# An antibody Fv against an Ascaridoidea dynein light chain

Target, dynein light chain from Ascaridoidea: MEQKLRVSLTVSKMTSDMEQDAIACAKIAAVKYQSKSDIAAYVREQFDKRYMPRWHCIVADDFGYSVVPDPMNYICFELGSYGVLLFKSG

Starting Fv: VH: QVQLVESGGGVVQPGRSLRLSCAASGFTFSLYAMHWVRQAPGKGLEWVAVMAATGSNADYVDSVKGRFTISRDNSKNTLYLQMNRLRAEDTAVYYCARLVQDDDDDDDDDGDDYGDVWGQGTTVTVSS VL: DIQMTQSPSSLSASVGDRVTITCRASQGDIEYFGWYQQKPGKAPKRLIYAVDNLASGVPSRFSGSGSGTEFTLTISSVQPEDFVTYYCLQLESPPATFGGGTKVEIK

Backbone model:
């Protein structure tokens, strides 16, 4: 059973299919793993498989960031108390 | 078992078109980027194109841009390569491949835990 | 685009020899890098992924090393079935690129 975690999009610059994949991957990882770095690694690895390297993922409670992603390859959202940043930059 | 099977190769004249197909089985096709790789007779491997898992993004080697179109139909577990305005230098065996740079992290015998998967190839010959 | 320069293009070895093959990238700090083996008339087979990780079912005599732009495949004690062709591949940045190949021949 997955915990019912609230999702709140902060920024999405990707297709709706990719957006749904990012959210689904993060939900699965949050159930499977205890550490934020394991959650980030899972999400990144899934996106490398699906959308080609080089994906990057940050999972933290609160963070600032400045990135220059490849076009249409960028999402930032909240999943429960986690902030999730996922982007491709190569 | 995890399998990729190419078809659609043949002998054609320069300037003509061919469409290659690659049928996938034994894994969740829609979760992987898929590639075409070719090998001219007596030559090395050349990467040709990639299609992202959802069919939303493609990239190509420069020599085929504008002539080749990669596509996929996830409902049919099939990858395609439409090859237009064929040239003699396009003569090659064309492989369909799942290429990943992550581990084979599952010891299960069901076959979906292996990183790379390659087809047997289909031969395209472009000659006058 | 990232060019992969693979050397040597061919080499001769005896069974039991240590064999070293190198690839140099024209640019980048490459981590999505692999080594492939190809037997005549067959599709390539992945030996090494992510620079230095051995693929499942690949004998432990194969190893990969390197970082940044320079990478090495080593066969610690070459066996009769290893006298085939080897390629490196970068998947770091499209277009992906293979090295030119190394044919390992029996001396």
């Amino acid at each position: 059973m997955e915990q019912k975690l609230r999702v709140s999009l902060t920024v999405s610059k990707m297709t709706s299919d990719m957006e749904q994949d990012a959210i689904a991957c993060a939900k699965i990882a949050a159930v499977k793993y205890q550490s934020k770095s394991d959650i980030a690694a899972y999400v990144r690895e899934q996106f490398d498989k699906r959308y080609m390297p080089r994906w990057h993922c940050i999972v933290a409670d609160d963070f600032g960031y400045s990135v220059v992603p490849d076009p249409m390859n960028y999402i930032c959202f909240e999943l429960g108390s986690y902030g999730v940043l996922l982007f491709k930059s190569g | 078992q995890v399998q990729l099977v190419e078809s659609g190769g043949g002998v054609v004249q320069p300037g003509r078109s061919l469409r290659l197909s690659c049928a996938a089985s034994g894994f969740t096709f829609s979760l992987y980027a898929m590639h075409w790789v070719r090998q001219a007779p007596g030559k090395g491997l050349e990467w040709v194109a990639v299609m992202a898992a959802t069919g939303s993004n493609a990239d190509y080697v420069d020599s085929v841009k504008g002539r080749f179109t990669i596509s996929r139909d996830n409902s049919k577990n099939t990858l395609y390569l439409q090859m237009n305005r064929l040239r003699a230098e396009d003569t090659a065996v064309y492989y369909c491949a799942r290429l990943v740079q992550d581990d084979d992290d599952d010891d299960d015998d069901d076959g979906d835990d292996y990183g790379d998967v390659w087809g047997q190839g289909t031969t395209v010959t472009v000659s006058s | 685009d990232i060019q992969m320069t693979q050397s040597p293009s061919s080499l001769s070895a005896s069974v039991g020899d240590r064999v070293t093959i190198t690839c140099r990238a024209s640019q980048g700090d490459i981590e999505y890098f692999g080594w492939y083996q190809q037997k005549p008339g067959k599709a390539p087979k992945r030996l090494i992924y992510a620079v230095d990780n051995l693929a499942s079912g690949v004998p432990s005599r194969f190893s990969g090393s390197g970082s940044g732009t320079e990478f090495t495949l080593t066969i610690s004690s070459v066996q009769p079935e290893d006298f085939v062709t080897y390629y490196c591949l970068q998947l770091e940045s499209p277009p992906a690129t293979f090295g030119g190949g190394t044919k390992v021949e029996i001396k």

The site centred on target residues Asp48 to Arg54, which run from a helix through a loop into a strand. The antibody's heavy chain met Lys49, Arg50, Tyr51 and Met52, while its light chain met Asp48, Pro53, Arg54 and nearby Arg44. Numbering is sequential along each chain, and "heavy-chain" and "light-chain" always refer to the antibody. Nothing was measured: all structures and effects on binding were computed.

## The Arg54 flank and Tyr51

Trial 1 combined heavy-chain L31Q with light-chain Y32W and L91R, and in the model this seemed to hurt binding relative to the start. No reliable pose emerged. Light-chain Tyr32 had hydrogen-bonded to target Arg44 and Asp48, and tryptophan lacks its hydroxyl, but no single mutation could be blamed.

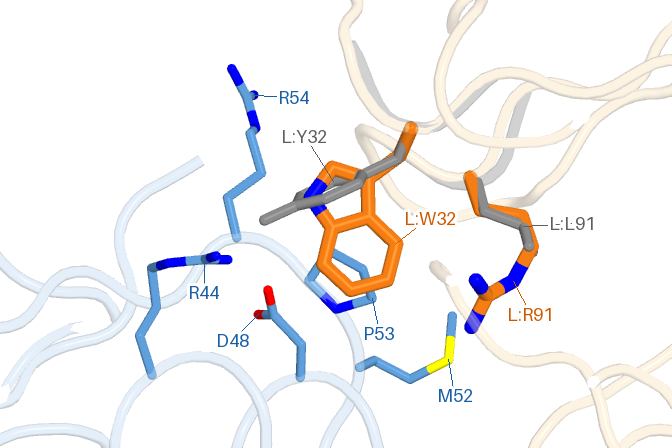
Light-chain Y32W and L91R overlaid on the earlier pose, with old side chains gray, new ones orange and target Arg44, Asp48 and Met52 to Arg54 blue. In every panel, a dashed line is a polar contact in that particular model; the description keeps to bonds found in a majority of the models.

According to the prediction, heavy-chain A52Q in trial 2 made the binder better at holding the target. Alanine had only rested against target Tyr51; glutamine kept that packing and hydrogen-bonded to the Tyr51 backbone, presumably thanks to its long reach and amide tip. Light-chain Asp29 also gained a backbone hydrogen bond with target Arg54. This became the running best.

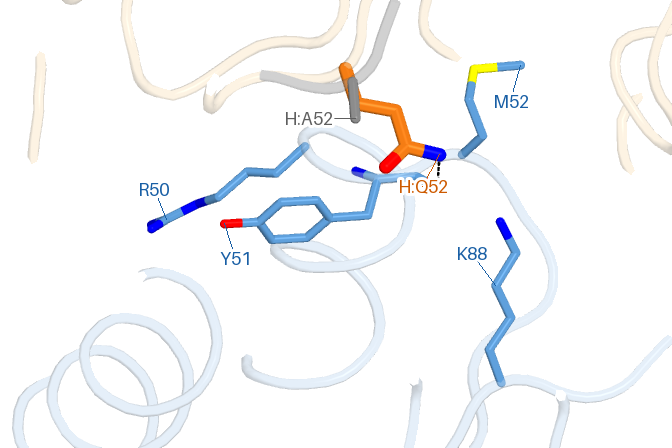
Heavy-chain A52Q with target Arg50, Tyr51, Met52 and Lys88.

## Around Met52 and its neighbours

Trial 3 brought heavy-chain H35Y and D107K with light-chain E31W, which together were predicted to disfavor complex formation. Heavy-chain Tyr35 only grazed target Met52, where histidine had packed, and Lys107 lost aspartate's faint contact with target Lys32. Light-chain Trp31 packed on target Arg54, but its neighbour Tyr32 stopped doing so. The running best stood.

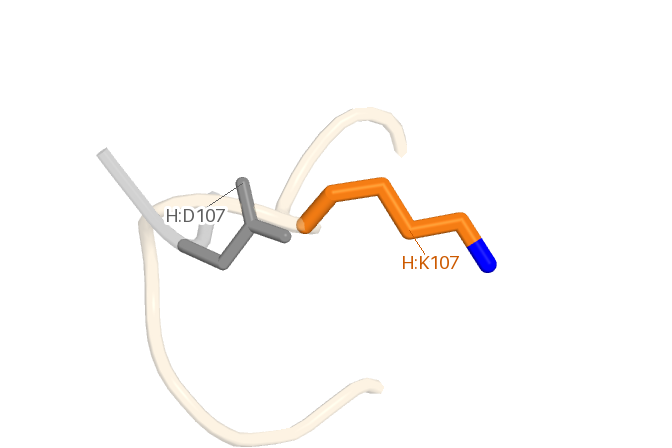
Heavy-chain D107K, with the old binder overlaid on the new pose and no target residue nearby.

In trial 4, heavy-chain Y32W with light-chain D29F and Y32L seemed to weaken the modelled binding. Heavy-chain Trp32 still lay against target Lys49, so the visible losses were light-chain ones: Phe29 gave up the bond with target Arg54, and Leu32, unable to hydrogen-bond to target Arg44 or Asp48, kept only Pro53.

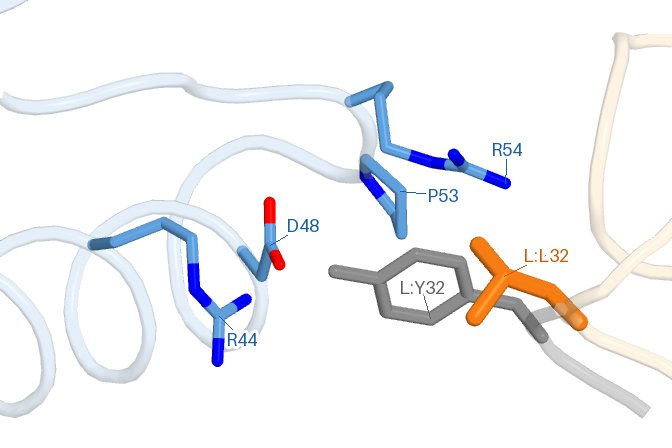
Light-chain Y32L with target Arg44, Asp48, Pro53 and Arg54.

Heavy-chain Q52N and T54G with light-chain F33L, in trial 5, made the binder far worse at holding the target, according to the prediction. The complex could not be placed with confidence. Heavy-chain Gln52 and Thr54 had both packed on target Tyr51, so shortening them may have removed that support. Light-chain Phe33 had made no lasting target contact.

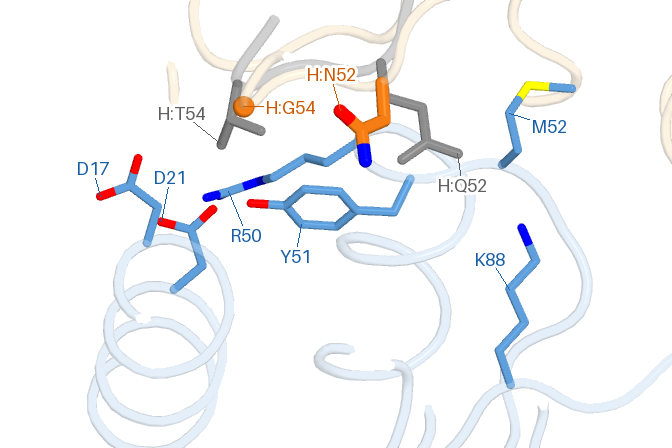
Heavy-chain Q52N and T54G near target Asp17, Asp21, Arg50, Tyr51 and Met52.

Trial 6 was heavy-chain H35W alone, and the calculation suggested that it disfavored complex formation. Tryptophan still packed on target Met52, and heavy-chain Gln52 joined it, but heavy-chain Ala33 lost that contact and light-chain Asp29 lost its bond with target Arg54. I suspect the larger ring crowded the methionine's seat.

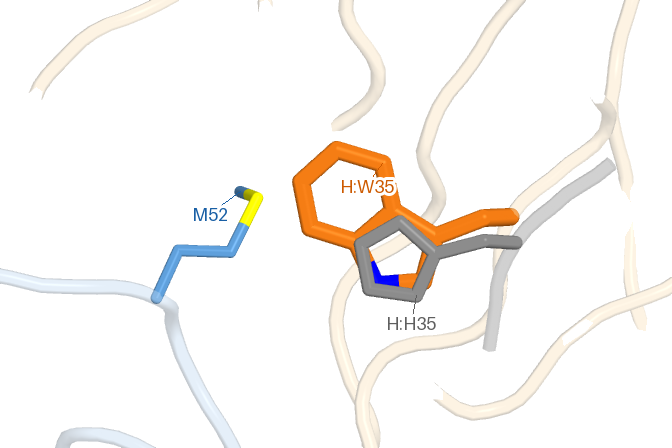
Heavy-chain H35W beside target Met52.

## The helix bearing Glu45 and Lys49

Heavy-chain D102N, in trial 7, seemed not to matter for predicted binding. Aspartate had packed on target Glu45 and Lys49, uncomfortably close to the glutamate's negative charge. Asparagine removed that repulsion but made only glancing contacts, while heavy-chain Asp104 formed a salt bridge with Lys49. Gains and losses may have cancelled, and the mutation was not kept.

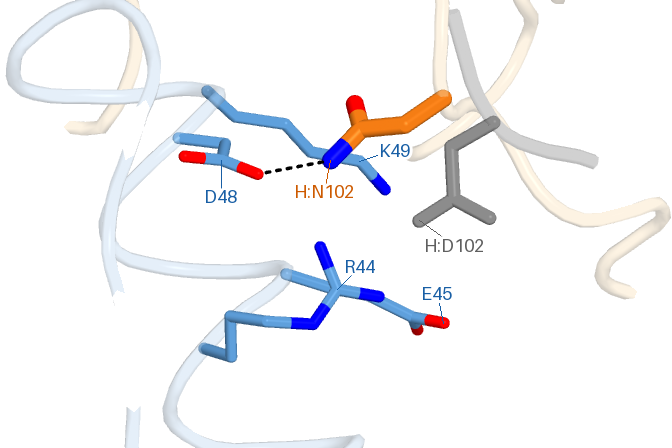
Heavy-chain D102N with target Arg44, Glu45, Asp48 and Lys49.

Trial 8 joined heavy-chain Y32D and Q52Y to light-chain Y32N, and the prediction made the binder much worse at holding the target. No dependable pose remained. The replaced side chains had engaged target Lys49, Tyr51 and the Arg44–Asp48 pair respectively, so much of the interface was disturbed at once.

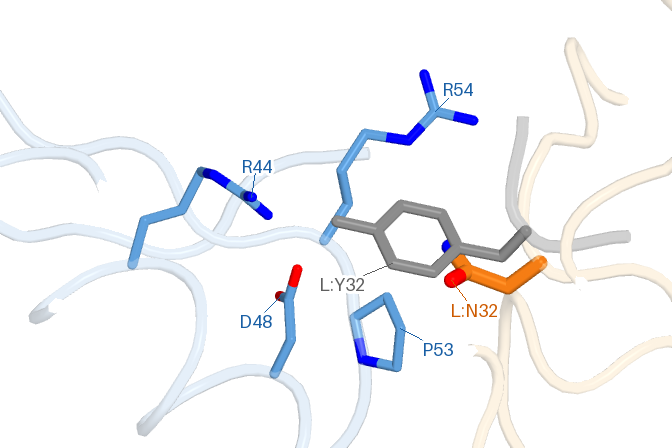
Light-chain Y32N with target Arg44, Asp48, Pro53 and Arg54.

In trial 9, heavy-chain L31Q and Q101P with light-chain E31Y likely favored complex formation, as modelled. Heavy-chain Pro101 packed on target Asp48 and Pro53, where glutamine had found no steady partner, and heavy-chain Tyr32 gained a hydrogen bond to target Lys49. Heavy-chain Gln31 lay on target Arg50 as leucine had, light-chain Tyr31 still only brushed target Arg54, and the light-chain Asp29 bond disappeared. Proline's compact ring is a plausible contributor, though it was not tested alone. All three mutations entered the running best.

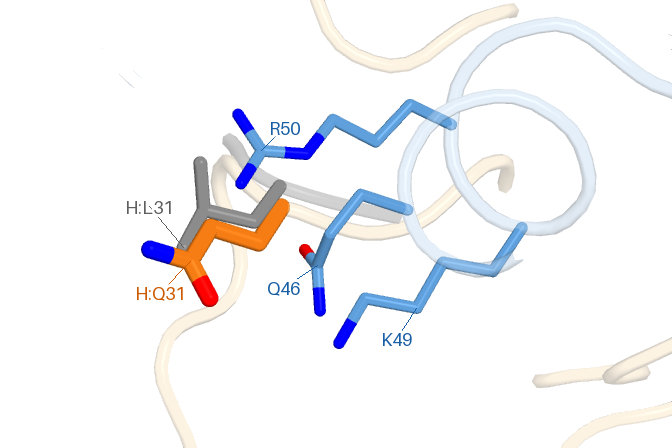
Heavy-chain L31Q with target Gln46, Lys49 and Arg50.

## The Tyr51–Pro53 turn and its surroundings

Light-chain L91I, in trial 10, seemed to make no difference to computed binding. Leucine had skimmed target Met52 and Pro53, whereas isoleucine packed on Met52. Rearranging the same hydrophobic bulk apparently bought little, and leucine stayed.

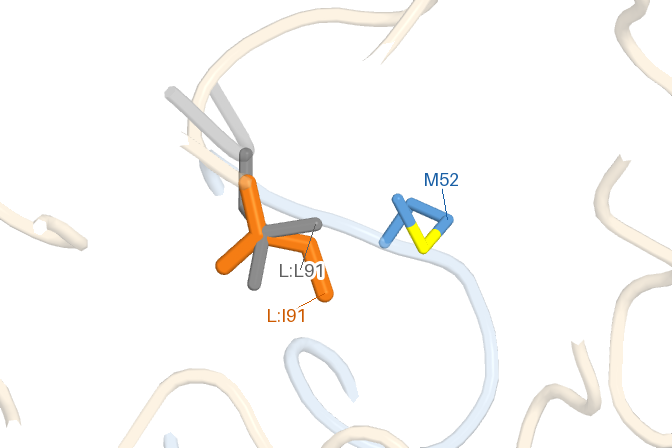
Light-chain L91I beside target Met52.

Trial 11 carried heavy-chain Q31L, Q52N and T54G, which were predicted to leave the binder far worse at holding the target. Leu31 still packed on target Arg50. Asn52 touched target Tyr51 without bonding to its backbone, probably being too short, and Gly54 lost threonine's packing on Tyr51 and target Asp17. Q52N and T54G also featured in trial 5, which casts suspicion on the pair without separating them.

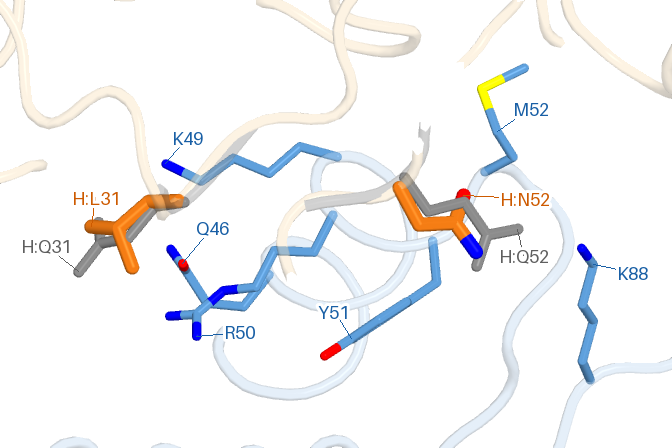
Heavy-chain Q52N and Q31L near target Lys49, Arg50, Tyr51 and Met52.

## Lys49 and the heavy-chain loops

In trial 12, heavy-chain Y32H, S56G and Y114I strongly disfavored the predicted complex. The Fv docked differently, and none of the new residues kept steady target contact. Tyr32 had both packed on and hydrogen-bonded to target Lys49, whereas Ser56 and Tyr114 had only grazed target Asp17 and Lys49 respectively. That makes Y32H the likeliest cause, though unproven.

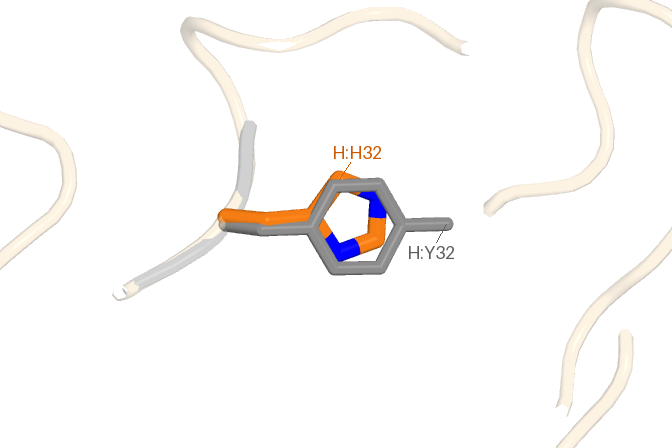
Heavy-chain Y32H, with the old binder overlaid on the new pose and no target residue nearby.

Trial 13, heavy-chain D113Y, seemed neutral for modelled binding. Neither side chain engaged the target steadily, presumably why exchanging a charge for a ring went unnoticed. It was not retained.

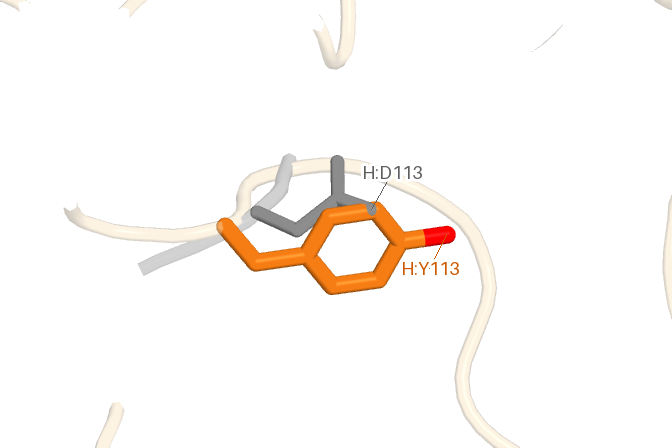
Heavy-chain D113Y, with no target residue close enough to draw.

According to the prediction, trial 14's heavy-chain V100I with light-chain V51G and A96V made the binder better at holding the target. The direct contacts explain little: heavy-chain Ile100 brushed target Lys49 as valine had, light-chain position 51 stayed out of contact, and light-chain Val96 just reached target Met52. However, light-chain Pro94 now packed on Met52 and light-chain Asp29 regained its bond with target Arg54, suggesting a subtle reseating. All three were carried into the running best.

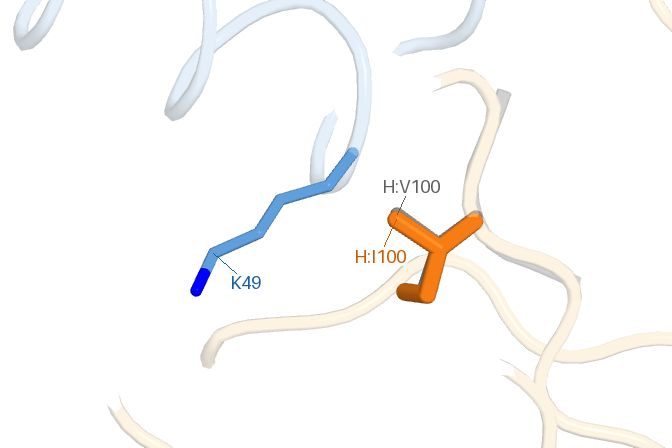
Heavy-chain V100I beside target Lys49.

## From the Asp17 edge across to Arg44

Trial 15 combined heavy-chain Y32V and T54A with light-chain D29L, and was computed to disfavor complex formation greatly. The pose changed. Heavy-chain Val32 lost target Lys49, heavy-chain Ala54 left target Asp17 and Tyr51 for Met52, and light-chain Leu29 lost target Arg54. As in trial 12, a different docking accompanied removal of heavy-chain Tyr32, hinting that it helped set the orientation.

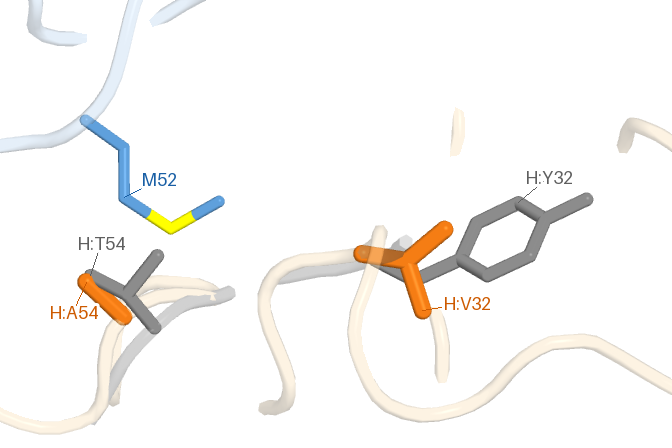
Heavy-chain T54A and Y32V with target Met52, the old binder overlaid on the new pose.

In trial 16, heavy-chain T54R, P101E and D106W seemed to hurt predicted binding. Heavy-chain Arg54 kept threonine's packing and added a salt bridge with target Asp21, while light-chain Leu91 settled against target Met52. But heavy-chain Glu101 lost proline's packing on target Asp48, Lys49 and Pro53, and Trp106 lost aspartate's salt bridge with target Lys32. Those losses probably outweighed the gains, leaving the arginine's own value unknown.

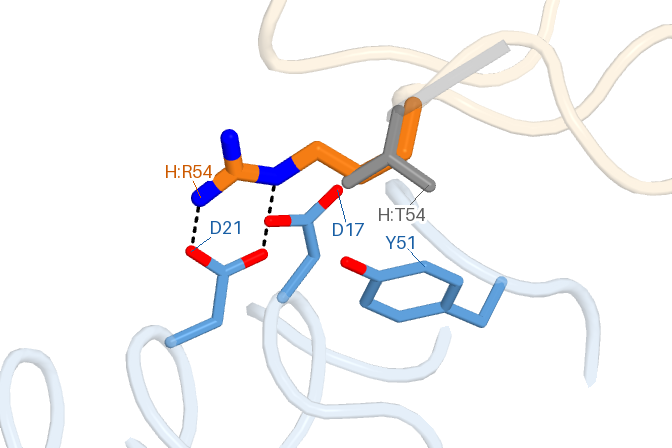
Heavy-chain T54R with target Asp17, Asp21 and Tyr51.

Light-chain Y32L alone, in trial 17, made the binder worse at holding the target in the prediction. Leucine kept the packing on target Pro53 but lost tyrosine's hydrogen bonds to target Arg44 and Asp48, along with its packing on Asp48. This isolated one mutation from trial 4 and suggested that hydrophobic bulk could not replace the ring and hydroxyl.

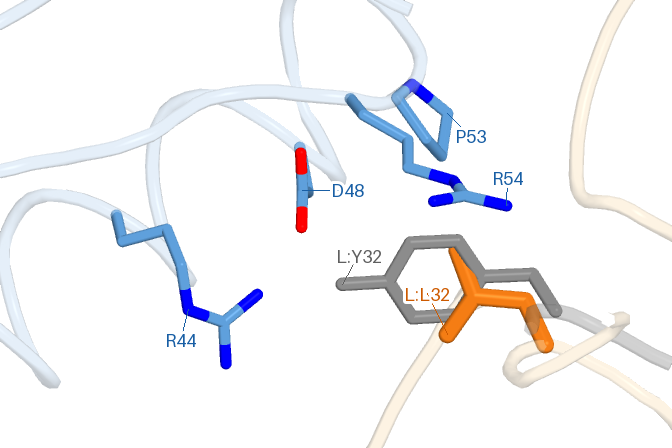
Light-chain Y32L with target Arg44, Asp48, Pro53 and Arg54.

## What this surface asks of a binder

The best design came from trial 14 and carried heavy-chain L31Q, A52Q, V100I and Q101P with light-chain E31Y, V51G and A96V. It was predicted to bind far better than the start, although confidence in its interface was only moderate.

Its sequence: VH: QVQLVESGGGVVQPGRSLRLSCAASGFTFSQYAMHWVRQAPGKGLEWVAVMQATGSNADYVDSVKGRFTISRDNSKNTLYLQMNRLRAEDTAVYYCARLIPDDDDDDDDDGDDYGDVWGQGTTVTVSS VL: DIQMTQSPSSLSASVGDRVTITCRASQGDIYYFGWYQQKPGKAPKRLIYAGDNLASGVPSRFSGSGSGTEFTLTISSVQPEDFVTYYCLQLESPPVTFGGGTKVEIK

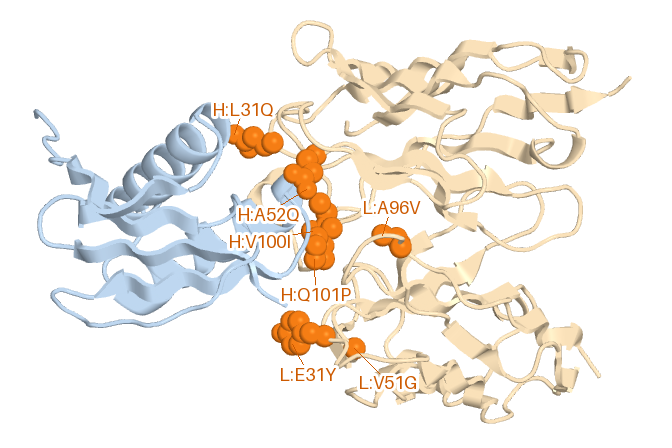
The whole final complex, with the target pale blue, the binder pale orange and side chains that differ from the start as orange spheres.

The predictions favored a binder that gripped the backbone of the target's Lys49–Tyr51 stretch, through the main chain of heavy-chain Ala33 and Ala53 and the long amide of heavy-chain Gln52. Single mutations best supported that glutamine, tyrosine at light-chain 32 against target Arg44 and Asp48, and histidine rather than tryptophan at heavy-chain 35 beside target Met52.

Less directly, they favored tyrosine at heavy-chain 32 on target Lys49, proline at heavy-chain 101 against target Asp48 and Pro53, and a side chain at heavy-chain 54 large enough to pack on target Asp17 and Tyr51. Acidic heavy-chain CDR3 residues and light-chain Glu92 met the surrounding positive charges, though heavy-chain Asp102 could be neutralised without evident cost.

The changes to avoid, on these predictions, were replacing either Tyr32, shortening heavy-chain 52 and 54 together, and enlarging heavy-chain 35 against the target's methionine.